Q: The target is a bacterial GFA family protein: MTQTHYIARCHCGGVQLALTFPEGVNNVRRCDCSMCRRRGAPVASVSLANLKLVSGAELTSCYQFNTHTAKHYFCSRCGIYTHHQRRSNPEEYGVNLGCIDDLDPFTFKDAPVMDGINHPADREAS

The starting minibinder is: MSYKEQIEILDYISKFLWPIYRRLKEEYRKKGGKSKRLKKMINEVSFMQGYLESIEDDLDYKLMLQ

A: All structures and outcomes here come from computational prediction, not from measurement.

Q: What happens on swapping the binder's leucine 63 to aspartate? The leucine only grazes target Asn66.

A: The swap is predicted to be beneficial, and this variant becomes the incumbent, the design on which further swaps are made. Asp63 forms a hydrogen bond with Asn66, whose polar amide probably suits a carboxylate better than a hydrocarbon. Elsewhere, binder Asp57 gains a hydrogen bond to the backbone of target Ser34, while binder Glu56 loses its salt bridge to target Arg87.

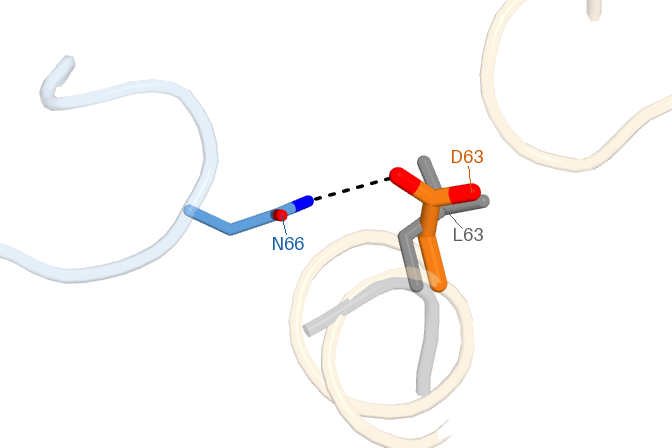
Leucine 63 to aspartate beside target Asn66, with the old side chain gray, the new one orange and the target blue. The close-ups each come from a single predicted structure, whose polar contacts are dashed; the text counts only contacts that most of the models share.

Q: And asparagine 43 to aspartate? In the incumbent, Asn43 makes faint contact with target Asn27.

A: That is predicted to be neutral, so Asn43 stays. The aspartate hydrogen-bonds to Asn27, but such a bond may add little when it replaces bonds to water.

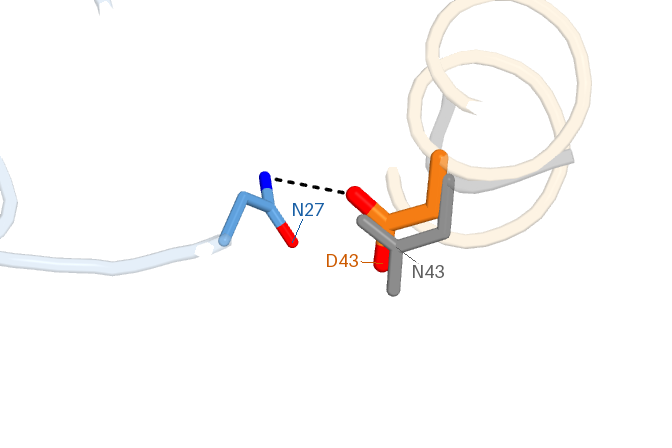
Asparagine 43 to aspartate, with target Asn27.

Q: One variant combines lysine 39 to serine, isoleucine 55 to tryptophan, aspartate 60 to glutamate and tyrosine 61 to histidine. What is being replaced?

A: Lys39 pairs with target Glu23, and Ile55 rests on target Gly116. Asp60 engages the target's Phe65, Asn66, Thr67 and Arg87, and Tyr61 its Ser34 and Arg38. Computed binding goes down, and the incumbent stands. Ser39 and Trp55 find no lasting partner, Glu60 loses the side-chain hydrogen bond to Asn66, and His61 loses the one to Arg38. Any of these losses could contribute.

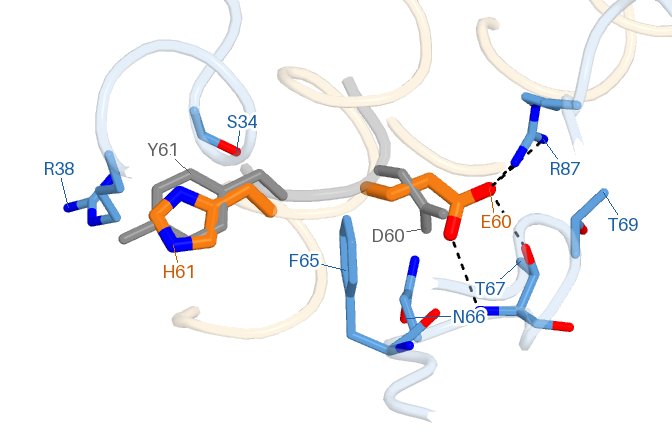
Aspartate 60 to glutamate and tyrosine 61 to histidine, with target Ser34, Arg38, Phe65, Asn66, Thr67 and Arg87.

Q: What about aspartate 63 to serine, given the aspartate's hydrogen bond to target Asn66?

A: The calculation disfavors it, and Asp63 is kept. Serine also bonds to Asn66, so the contacts do not explain the difference. Aspartate's charge or longer reach may matter.

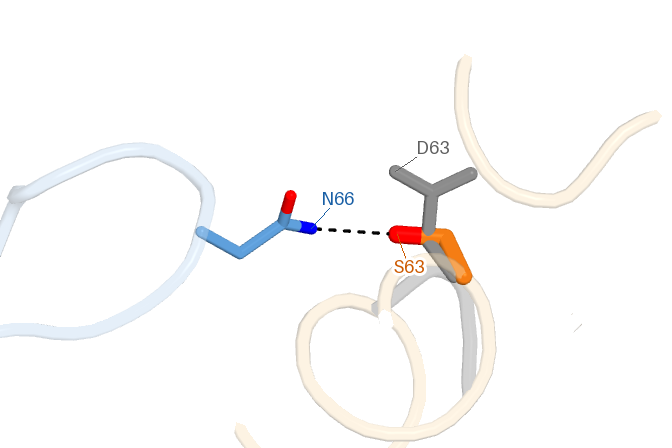
Aspartate 63 to serine, with target Asn66.

Q: How does glycine 50 to leucine fare? The glycine hardly reaches target Arg86 and Met114.

A: It outperforms the incumbent in silico and takes its place. Leu50 lies against target Arg29 and Met114, probably filling space that glycine leaves empty. Leucine also favors a helix more than glycine does, which could steady the binder's second helix.

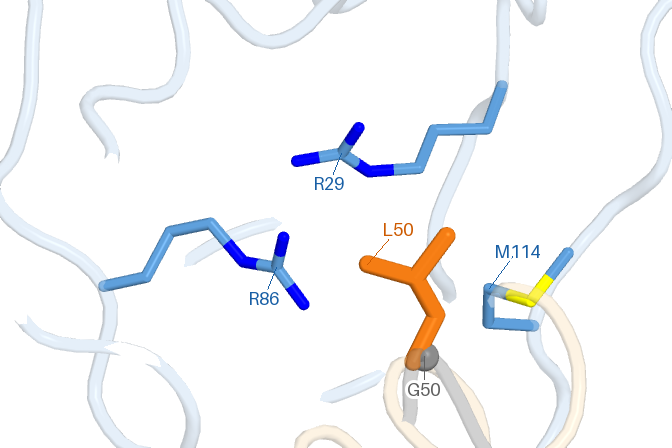
Glycine 50 to leucine, with target Arg29, Arg86 and Met114.

Q: What of glutamine 49 to leucine, glutamate 56 to leucine, aspartate 57 to asparagine and aspartate 58 to glutamate together?

A: Beforehand, Gln49 skims target Arg86 and Ser88, Glu56 leans on target Arg87, Asp57 meets target Cys33 and Ser34, and Asp58 touches target Ile117. The result is a predicted gain, and all four swaps carry forward.

Leu49 settles against Ser88, Leu56 keeps the Arg87 contact, and Asn57 keeps Cys33 but not the hydrogen bond to Ser34. The longer Glu58 bonds to the Ser34 backbone and adds contact with target Gly116. On the binder's first helix, Asp11 gains a salt bridge to Arg87 and Ser14 a hydrogen bond to Ser88. Better reach and packing may both help, but no single swap can take the credit.

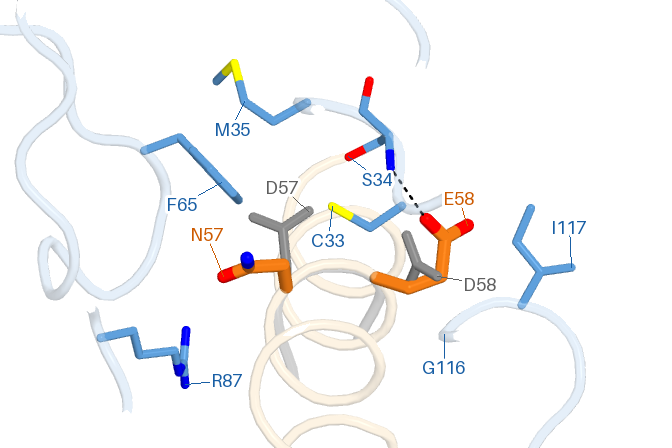
Aspartate 57 to asparagine and aspartate 58 to glutamate, with target Cys33, Ser34, Gly116 and Ile117.

Q: What does tryptophan 18 to leucine do? This first-helix ring spreads over target Ser88, Asn89, Pro90 and Glu91.

A: Computed binding goes up, and Leu18 joins the incumbent. It touches only Asn89, so the contacts alone do not account for the gain. Perhaps a smaller side chain fits more comfortably against this largely polar loop.

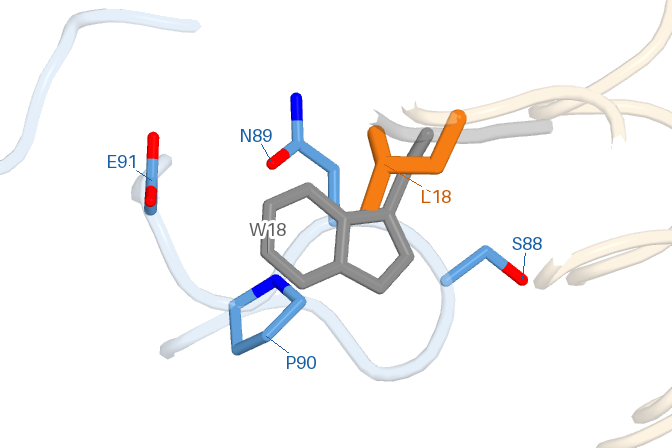
Tryptophan 18 to leucine, with target Ser88, Asn89, Pro90 and Glu91.

Q: And serine 54 to alanine? The serine sits against target Met114 and hydrogen-bonds to the target backbone there and at Gly116.

A: This is predicted to be deleterious, so Ser54 remains. Alanine still touches Met114 but has no hydroxyl to bond with the backbone, which is the likely cost. Binder Ser14 also loses its bond to target Ser88.

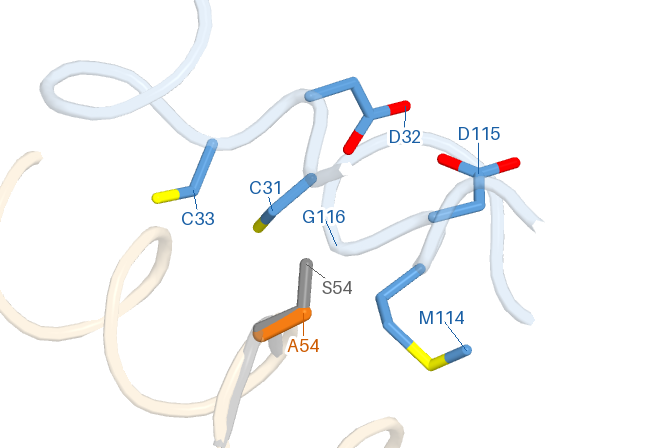
Serine 54 to alanine, with target Asp32, Met114 and Gly116.

Q: Binder Tyr28 just brushes target Glu23. What comes of tyrosine 28 to arginine?

A: Computed binding is about level, and the swap is not kept. Arg28 forms a salt bridge with Glu23, but the cost of drawing charged groups out of water may cancel the attraction.

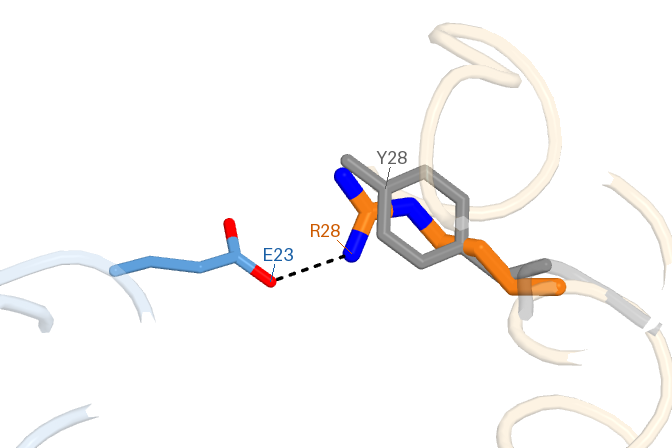
Tyrosine 28 to arginine, with target Glu23.

Q: How about arginine 22 to glutamate, phenylalanine 47 to tryptophan, leucine 49 to asparagine and leucine 56 to phenylalanine in one variant?

A: Arg22 has a salt bridge to target Glu91, and Phe47 covers target Pro112 and Met114. Leu49 now only grazes target Arg86 and Ser88, while Leu56 lies along target Arg87. The variant shows a large predicted loss and is set aside.

Trp47 adds target Asn27 and Arg29, Asn49 hydrogen-bonds to Arg86 and the Ser88 backbone, and Phe56 stays on Arg87. However, Glu22 has no stable partner, binder Lys25 loses its salt bridge to target Glu92, and hydrogen bonds to target Ser88 and Thr67 disappear elsewhere. Repulsion between Glu22 and the target's glutamates is plausible, though this variant cannot isolate it.

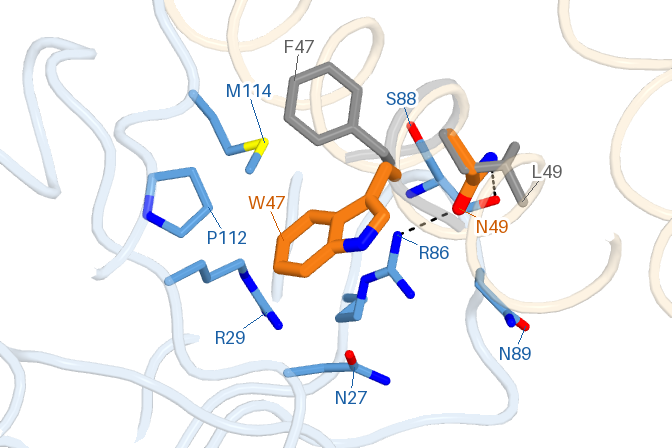
Phenylalanine 47 to tryptophan and leucine 49 to asparagine, with target Asn27, Arg29, Arg86, Ser88, Pro112 and Met114.

Q: What about leucine 49 to alanine alone, given that light contact with target Arg86 and Ser88?

A: It underperforms in silico, so Leu49 stays. Ala49 retains only a faint contact with Arg86, and farther away binder Asp60 loses packing and a hydrogen bond with target Asn66. Leucine's bulk may help seat the helix despite its slight direct contact.

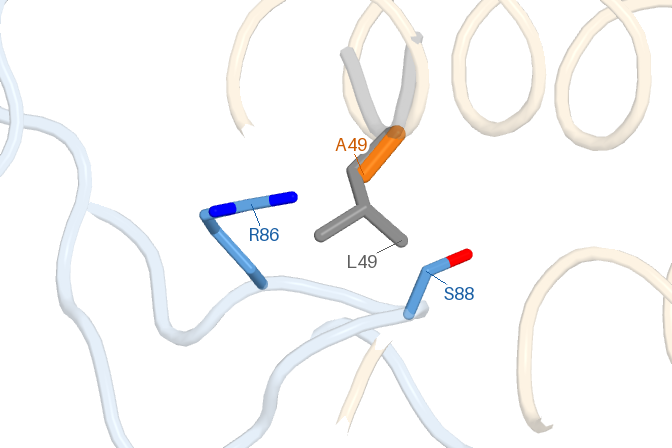
Leucine 49 to alanine, with target Arg86 and Ser88.

Q: And phenylalanine 16 to isoleucine, where the ring has no consistent contact with the target?

A: The prediction is neutral, and Phe16 is retained. Isoleucine does not engage the target either, which probably explains the indifference, although binder Ser14 loses its bond to target Ser88.

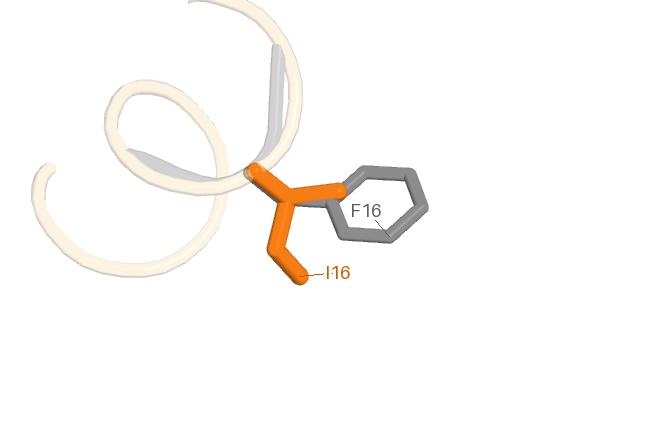
Phenylalanine 16 to isoleucine, with no target residue near enough to draw.

Q: Binder Asp11 forms a salt bridge with target Arg87. How does aspartate 11 to leucine do?

A: It is disfavored by the calculation and dropped. Leu11 scarcely meets Arg87, though the backbone of binder Leu56 gains a hydrogen bond to that residue. Losing the charge pair is the likely reason.

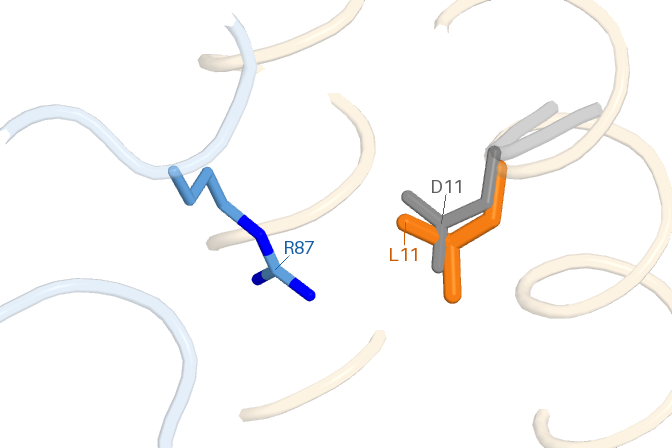
Aspartate 11 to leucine, with target Arg87.

Q: What follows from arginine 22 to phenylalanine? The arginine both lies against target Glu91 and pairs with its charge.

A: Computed binding hardly moves, and Arg22 stays. Phe22 still rests on Glu91, but the salt bridge is gone, as is the one from binder Lys25 to target Glu92. These charge pairs appear dispensable, at least when packing remains.

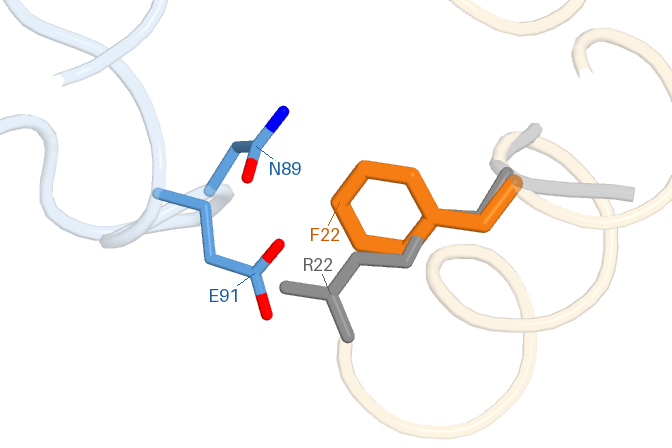
Arginine 22 to phenylalanine, with target Asn89 and Glu91.

Q: What about serine 54 to isoleucine, replacing the hydroxyl that bonds to the backbone of target Met114 and Gly116?

A: That brings a predicted loss, leaving the incumbent unchanged. Ile54 touches target Cys31 and Met114 without those bonds. Binder Asn57 also loses contact with target Cys33, and binder Glu58 with Gly116. Taken with the alanine result, this suggests the hydroxyl matters, and extra bulk may also disturb the neighbors.

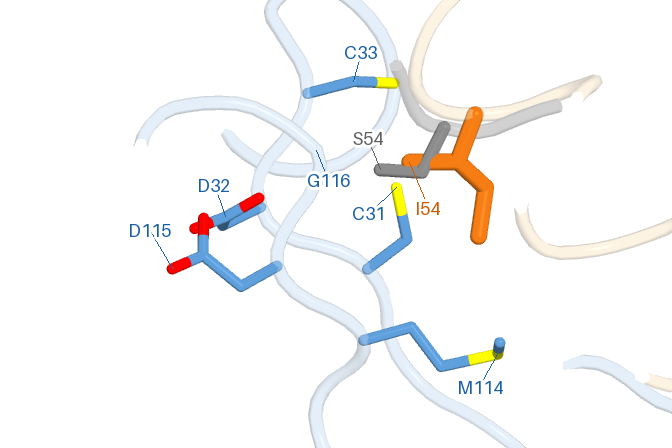
Serine 54 to isoleucine, with target Cys31, Cys33, Met114 and Gly116.

Q: And phenylalanine 47 to tyrosine, where the ring covers target Pro112 and Met114?

A: The two perform about equally in silico, so Phe47 remains. Tyr47 covers the same residues, suggesting that the ring does the work on this nonpolar patch and the hydroxyl adds little.

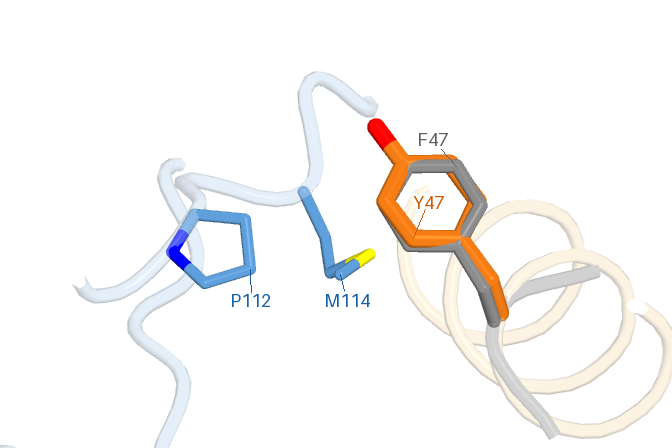
Phenylalanine 47 to tyrosine, with target Pro112 and Met114.

Q: What happens with leucine 18 to isoleucine, leucine 50 to asparagine, leucine 56 to phenylalanine and glutamate 58 to glutamine combined?

A: Leu18 touches target Asn89, Leu50 target Arg29, Arg86 and Met114, and Leu56 target Arg87. Glu58 meets target Ser34, Gly116 and Ile117. The combination is predicted to be deleterious and is not adopted.

Ile18 and Gln58 preserve their contacts, Phe56 adds target Ser88, and Asn50 hydrogen-bonds to Arg29 and Arg86. Contacts shift elsewhere too, with binder Glu53 gaining a salt bridge to Arg29 but losing its bond to the Arg87 backbone. Polar bonds at position 50 may be a poor trade for leucine's nonpolar bulk, but the other swaps could also be responsible.

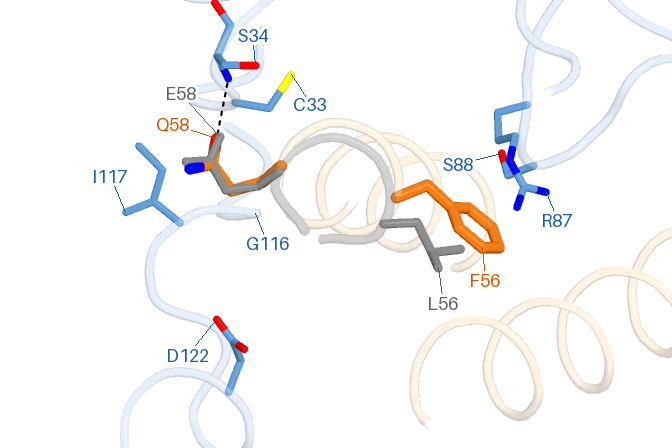
Glutamate 58 to glutamine and leucine 56 to phenylalanine, with target Ser34, Arg87, Ser88, Gly116 and Ile117.

Q: Which design comes out best overall?

A: The incumbent, carrying Leu18, Leu49, Leu50, Leu56, Asn57, Glu58 and Asp63, shows a large predicted gain over the start, and its interface is modelled with confidence.

Its sequence is: MSYKEQIEILDYISKFLLPIYRRLKEEYRKKGGKSKRLKKMINEVSFMLLYLESILNELDYKDMLQ

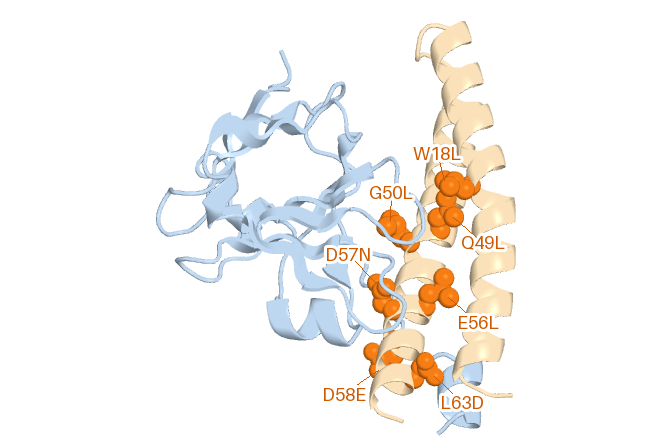
The final complex, with the target pale blue, the binder pale orange and side chains that differ from the start as orange spheres.

Q: What does this target want from a binder?

A: The predictions favor a second helix that lays nonpolar side chains around target Met114, with leucine at 50 and an aromatic ring at 47. Leucine is also preferred to alanine at 49. Alongside that packing, they favor well-placed polar groups: serine at 54 for the target backbone at Met114 and Gly116, aspartate at 63 for target Asn66, and, on the first helix, aspartate at 11 for target Arg87. At 18, leucine is preferred to tryptophan.

Binder Glu53 holds target Arg86 through Ser88 in the model, Asp60 holds target Phe65 through Thr67, and Tyr61 reaches target Arg38, though none is tested alone. Binder Leu56, Asn57 and Glu58 are supported only as part of a group.

The calculations argue against nonpolar replacements for binder Ser54 or Asp11, against serine at 63, and, less certainly, against an acid at 22 or a polar residue at 50. Extra hydrogen bonds or salt bridges, as at 43 and 28, do not by themselves ensure a predicted gain.